# Minibinder changes against an SCP2 domain-containing protein

A glutamine interrupts a largely hydrophobic helical face on the target, an SCP2 domain-containing protein from Gammaproteobacteria. A 77-residue minibinder is modelled against this face and the strands beside it.

Target sequence: MKMTLLLIALGLKLQANALLDQSFRKKIRHINRIVVIKTADGKHSYSYLFRNNMIFCHPGSNKHATVELIWADPEKALQVMLSNEQLDTFSAMGKGELVIKGNFQDALWFTDIAT

Starting design: DKELEKLIKKFKKKPERHVKKESKGDDELKDMLELQANSVMDSVYLMIAEIEKYDPEEREKLAEELKEFIRSLMSIN

Backbone model:
């Protein structure tokens, strides 16, 4: 249940950074990407749309996503994302707890700017 | 319920600050900032709606956890 709330909060943090942090805006300045975070059980999904220094978000998946970050277990996803440690995310990728479908470079970029 | 309102006020406060910075005079820029602000407000409404799905006791606990999460995110920046 808390997974959906976390996904929304992440979107707000990213949007706030886009509005308030010039260093963050440099990281997204020329980015046109759509990232979906979801769980493998299909119960949680959220889309993050990056366009021209703006970030838009909506619940659910997006068929135009350049990359999907798929968590095998919502409880593990919460644990890793709340740790706010990029190394924990990379470890989850290596263990198969987080599966990347689509452009892997977009996934790495997203984890860098989201941390 | 009061803690939920504090959290909502914190989120609403952020979108309004940026609009003034880019007032140097392009109507297209004003339109884009307005679109961004509307998207932020939509996200705030989604968060409120999601929090309201929880029992009052859980809402207080979730508000505390969310405050800590946001504080953690802001300290990294």

All structures and outcomes here are computed, from predicted complexes assessed at their interface, and none is measured.

The glutamine is target Q15, which hydrogen-bonds to S39 and S43 on binder helix 2. That helix runs from target M54 and F56, past L12, to T4 and L5, while binder helix 3 meets target L5, A9 and K13. Each candidate is made from and compared with the working design, the best so far.

## I76V

Taken on its own, I76V appears binding-neutral in the prediction. Neither isoleucine nor the smaller valine keeps a consistent target contact from the binder's C-terminal loop, so there is probably little to lose at this stage. The starting design remains the working design.

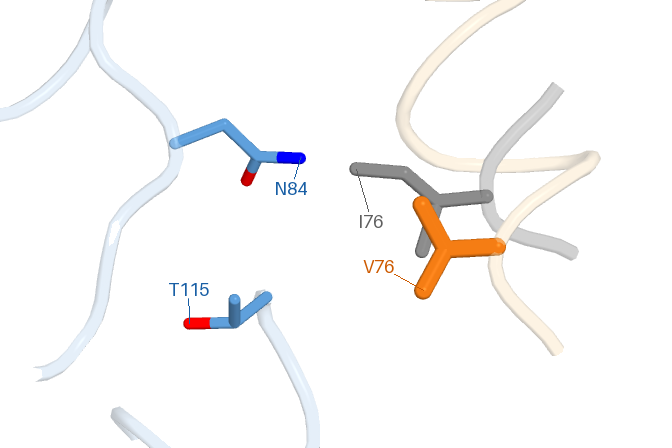
I76V, with the old side chain in gray, the new one in orange, and target N84 and T115 in blue. In every panel, a dashed line is a polar contact in that particular model; the description keeps to bonds found in a majority of the models.

## Q36D

Q36D is a large predicted loss for binding. On binder helix 2, Q36 lies against target L19 and M54 and hydrogen-bonds to the backbone of target I55. The candidate has no reliable pose to inspect, but aspartate may be too short for that bond, and its charge would suit these nonpolar neighbors poorly. Q36 stays.

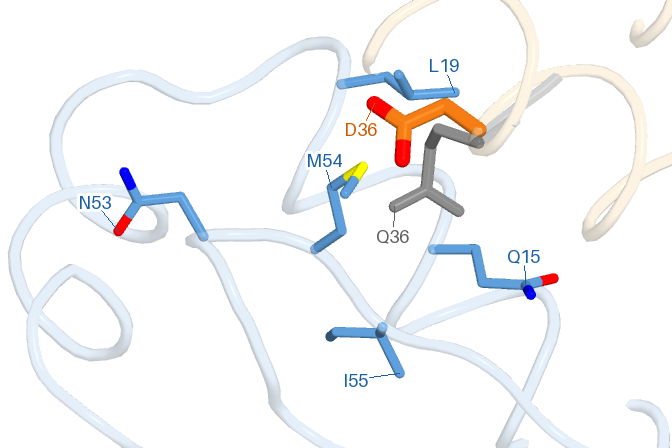
Q36D, with target Q15, L19, M54 and I55.

## E50D

E50D is evaluated for its effect on binding, and the computed call is strongly unfavorable. Binder E50, on helix 2, rests against target T4, L5 and I8; with aspartate, the binder's placement becomes uncertain. Since the charge is unchanged, the likelier causes are shorter reach or aspartate's weaker preference for helices. E50 is retained.

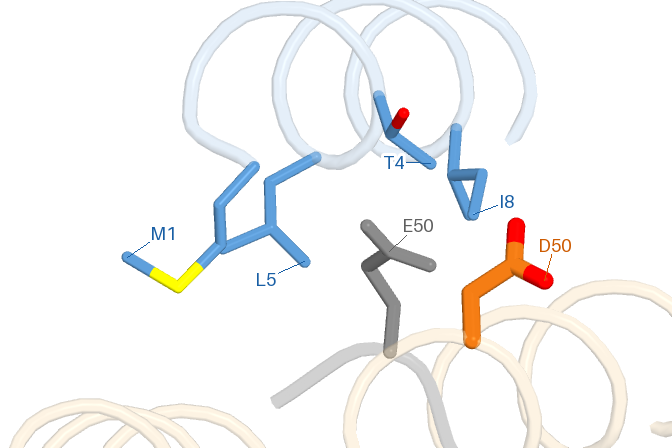
E50D, with target M1, T4, L5 and I8.

## V40I

Quick pass on V40I: it seems to help predicted binding. Valine on binder helix 2 touches target Q15, and isoleucine keeps that contact while reaching target L19. The extra methyl group plausibly covers more hydrophobic surface, outweighing the loss of binder E50's contact with target I8. V40I enters the working design.

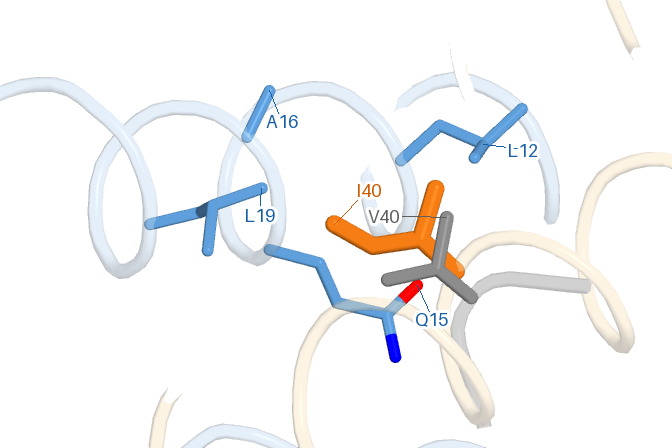
V40I, with target L12, Q15, A16 and L19.

## Y54W

By itself, Y54W appears to strongly disfavor modelled binding. In the working design, Y54 in the loop after helix 2 lies against target M1 and K2 and hydrogen-bonds to their backbone. Tryptophan yields no dependable complex, perhaps because its larger ring system does not fit beside the target's N-terminus. The change is dropped.

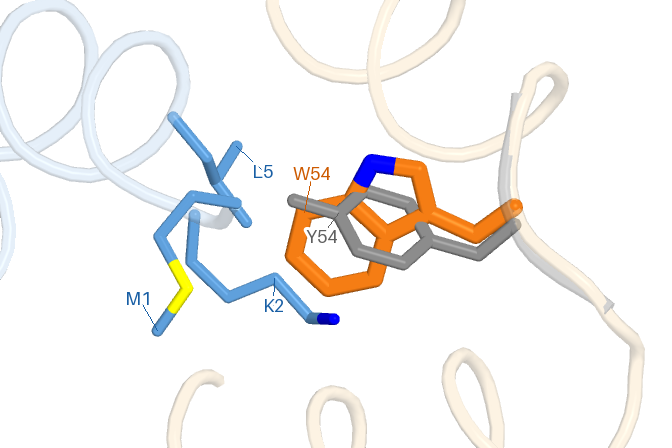
Y54W, with target M1, K2 and L5.

## Q36L

Q36L is a large loss for computed binding. Binder Q36 now touches target Q15 and L19 and still bonds to the target I55 backbone. Leucine cannot make that side-chain hydrogen bond, and the candidate cannot be placed with confidence. Together with Q36D, this suggests a need for glutamine's long, neutral amide. Q36 stays.

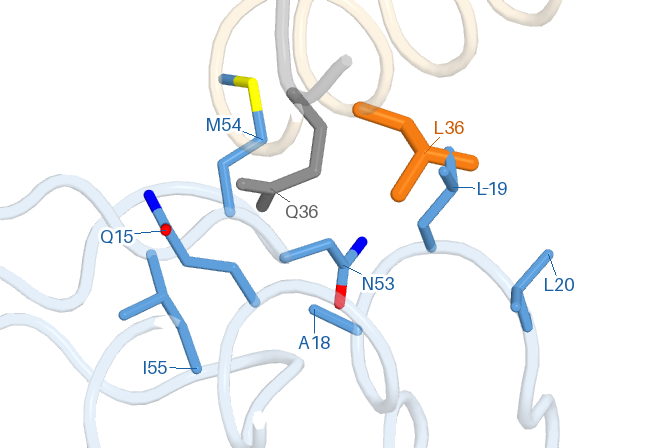
Q36L laid onto the earlier design's pose, with target Q15, L19, M54 and I55.

## L62F

On evaluation of L62F, the predicted effect on binding is strongly favorable. Both leucine and phenylalanine meet target L5 from binder helix 3, but the broad ring may fill the space better.

Distant contacts also shift. Binder E22 gains a salt bridge to target R25, binder L33 meets the same arginine, and binder Q36 reaches target A18. Binder V44 and F69 lose target L12 and K13, respectively. Some of the benefit may therefore come from a reseating of the binder. The working design becomes V40I/L62F.

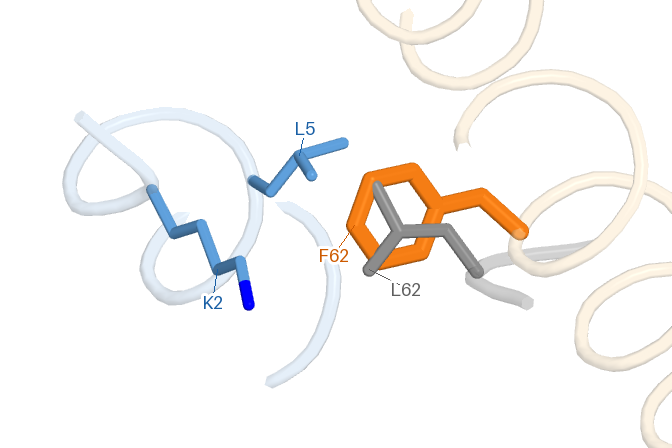
L62F, with target K2 and L5.

## E22Q

Quick pass on E22Q: it seems binding-neutral as modelled. On binder helix 1, glutamate's salt bridge with target R25 becomes a hydrogen bond from glutamine. An uncharged polar partner apparently serves this arginine about as well. The working design keeps E22.

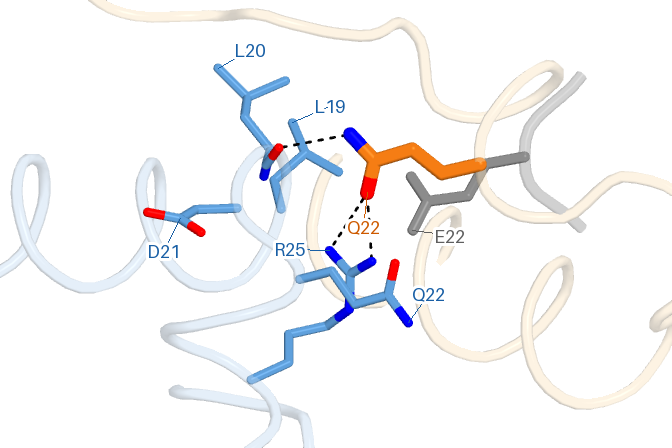
Binder E22Q, with target L19, L20, D21, Q22 and R25.

## P15L

Taken alone, P15L appears to strongly favor predicted binding. Proline on binder helix 1 has no lasting target contact, whereas leucine settles against target L19 and L20. Binder H18 also gains packing against target L19 and a hydrogen bond to its backbone. Elsewhere, binder L35 trades target M54 for F56, and binder L33 and Q36 lose target R25 and Q15, respectively.

Covering the target leucines probably helps, and removing proline may also regularize the helix; this candidate cannot separate those effects. The working design becomes P15L/V40I/L62F.

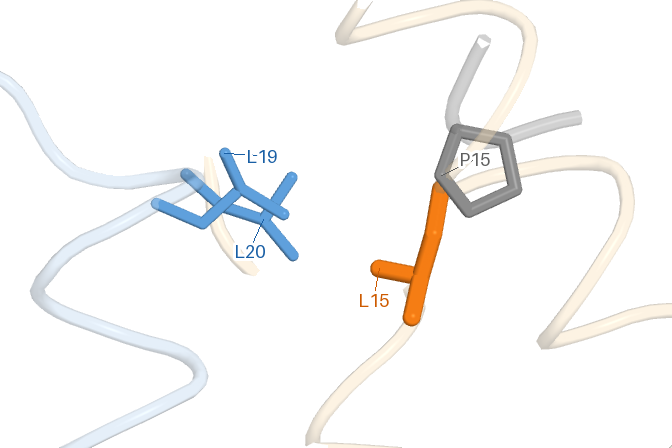
P15L, with target L19 and L20.

## Y54L

Y54L is predicted to be binding-neutral. Binder Y54 now lies against target M1 and L5 and bonds to the backbone of target M1 and K2. Leucine keeps only the packing with M1, while binder I51 picks up target L5. The hydrogen bonds thus look dispensable, pointing to bulk or shape as tryptophan's problem. Y54 stays.

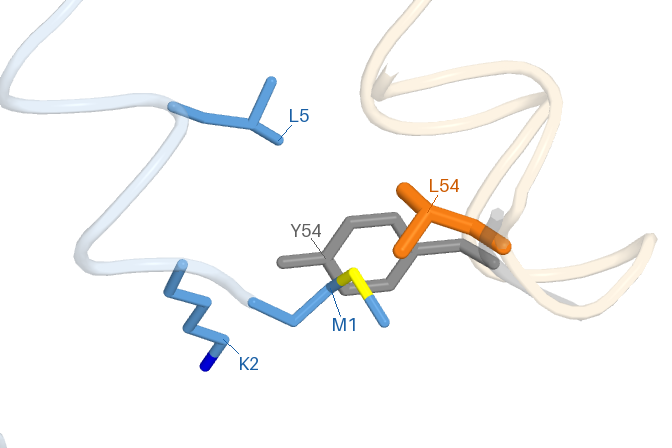
Y54L, with target M1, K2 and L5.

## M47E

M47E is assessed for binding, and the computed call is neutral. Methionine on binder helix 2 contacts target L5, I8 and A9; glutamate keeps L5 and I8. Its methylene groups may supply enough packing, though the contacts do not explain why a charge is tolerated on so nonpolar a patch. M47 is retained.

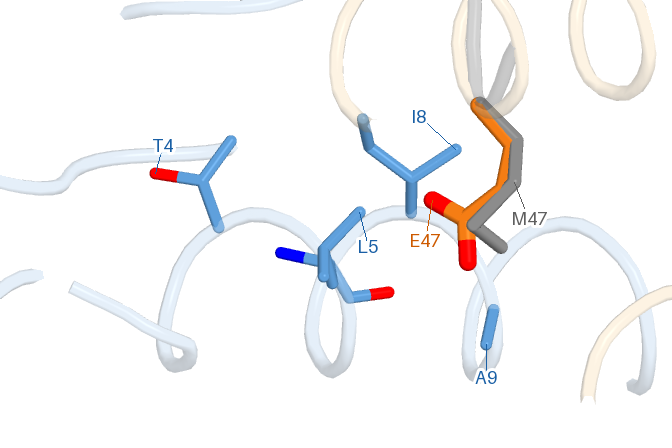
M47E, with target T4, L5, I8 and A9.

## S43N

Quick pass on S43N: expected binding seems unchanged. Like serine, asparagine on binder helix 2 touches target L12 and hydrogen-bonds to target Q15, and it adds a bond to target Y46. Binder I51 gains target L5, but binder I40 and L73 both lose target L12. These gains and losses may cancel. S43 stays.

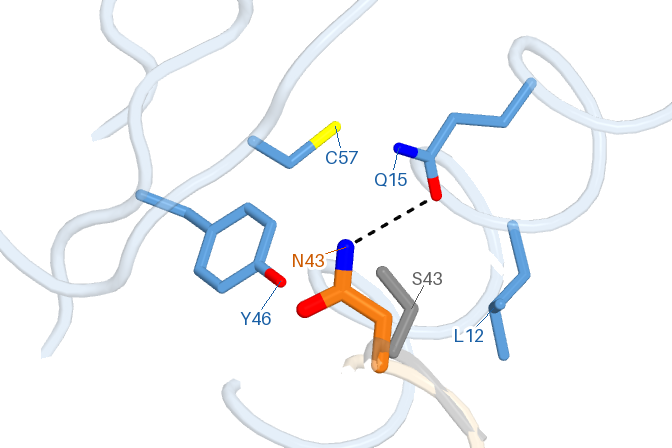
S43N, with target L12, Q15, Y46 and C57.

## L35I

On its own, L35I appears neutral for modelled binding. Leucine on binder helix 2 leans on target F56, and isoleucine touches both M54 and F56 on that target strand. Rearranging the same hydrophobic bulk seems to add little, despite the extra contact. The change is not carried forward.

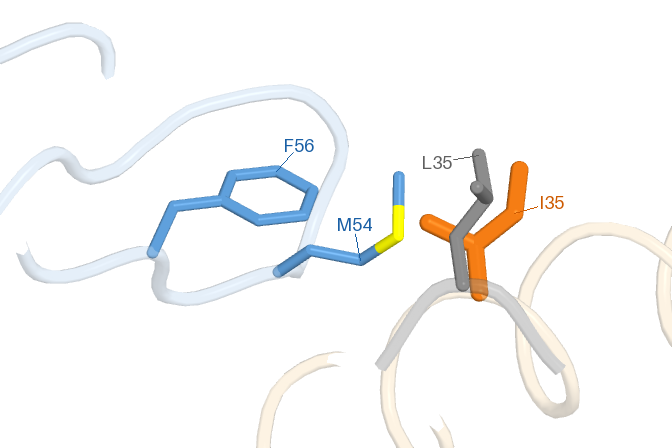
L35I, with target M54 and F56.

## I51V

I51V is binding-neutral in the prediction. Isoleucine on binder helix 2 only grazes target L5, while the smaller valine sits against it. Binder K14 gains target L20, but binder Y54 and L73 lose target L5 and A16, respectively. Packing appears to be redistributed without net benefit, so I51 stays.

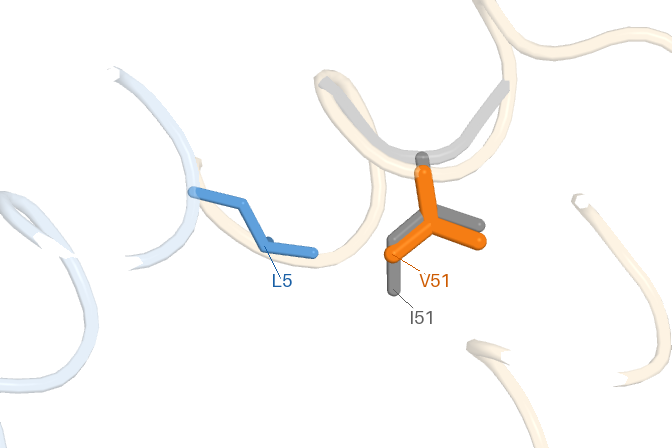
I51V, with target L5.

## Y54M

For Y54M, the call on predicted binding is neutral. Methionine in the binder loop keeps touching target M1 but gives up tyrosine's backbone hydrogen bonds and its contact with target L5. Binder I51 gains target L5, while binder E50 loses target L5 and I8. As with leucine, a nonpolar side chain slimmer than tryptophan seems sufficient. Y54 is retained.

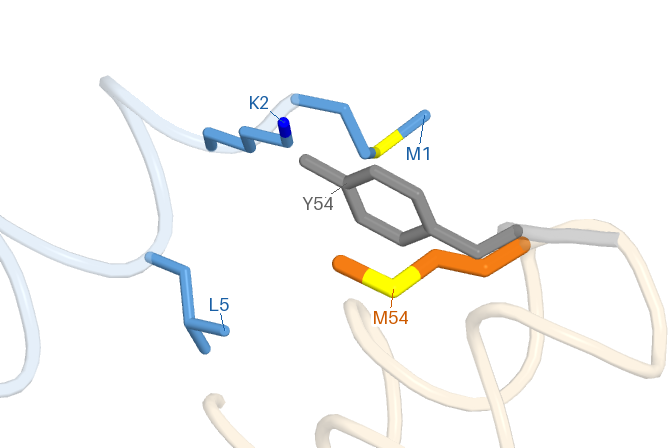
Binder Y54M, with target M1, K2 and L5.

## H18Y

Quick pass on H18Y: it seems neutral for computed binding. Either ring on binder helix 1 covers target L19 and L20, but tyrosine lacks histidine's bond to the L19 backbone. Binder Q36 and I40 gain target L19 and A16, respectively, which may compensate. H18 stays.

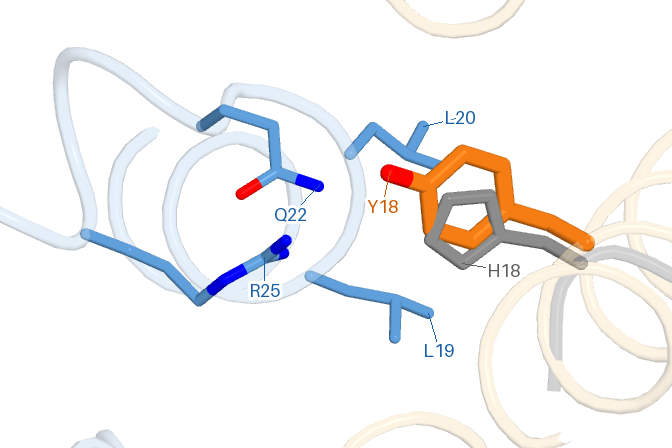
H18Y, with target L19, L20, Q22 and R25.

## L35Q

Taken on its own, L35Q appears to leave predicted binding unchanged. Glutamine on binder helix 2 lies against target F56, as leucine does. Alongside L35I, this suggests that the position accepts different shapes and polarities beside the ring. The working design keeps L35.

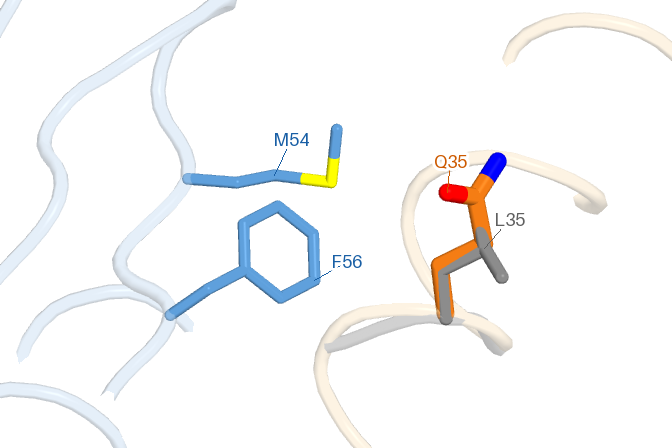
L35Q, with target M54 and F56.

## P15L/V40I/L62F

The best design overall carries P15L/V40I/L62F. It is predicted to bind far better than the start, and its interface is modelled with confidence.

Final design: DKELEKLIKKFKKKLERHVKKESKGDDELKDMLELQANSIMDSVYLMIAEIEKYDPEEREKFAEELKEFIRSLMSIN

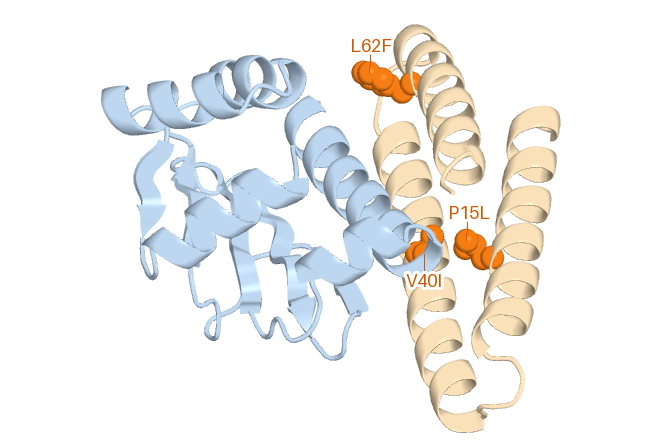
The whole final complex, with the target in pale blue, the binder in pale orange, and the side chains changed by P15L/V40I/L62F as orange spheres.

## What this target wants from a binder

The predictions favor fuller hydrophobic coverage at both ends of the target helix. At one end, phenylalanine at binder position 62 meets target K2 and L5. Toward the other, isoleucine at binder position 40 spans target L12, Q15 and L19, and leucine at binder position 15 covers target L19 and L20.

They also favor keeping binder Q36, whose amide reaches the target I55 backbone, and binder E50, whose long side chain lies along target T4, L5 and I8. Between them, binder S39 and S43 give target Q15 small polar partners, with asparagine serving about as well at 43.

Other binder positions tolerate single changes without predicted gain: tyrosine at 18, glutamine at 22, isoleucine or glutamine at 35, glutamate at 47, valine at 51, and leucine or methionine at 54. An added hydrogen bond or contact is therefore no guarantee of improvement. The predictions argue against aspartate or leucine at binder position 36, shortening binder E50 to aspartate, and enlarging binder Y54 to tryptophan.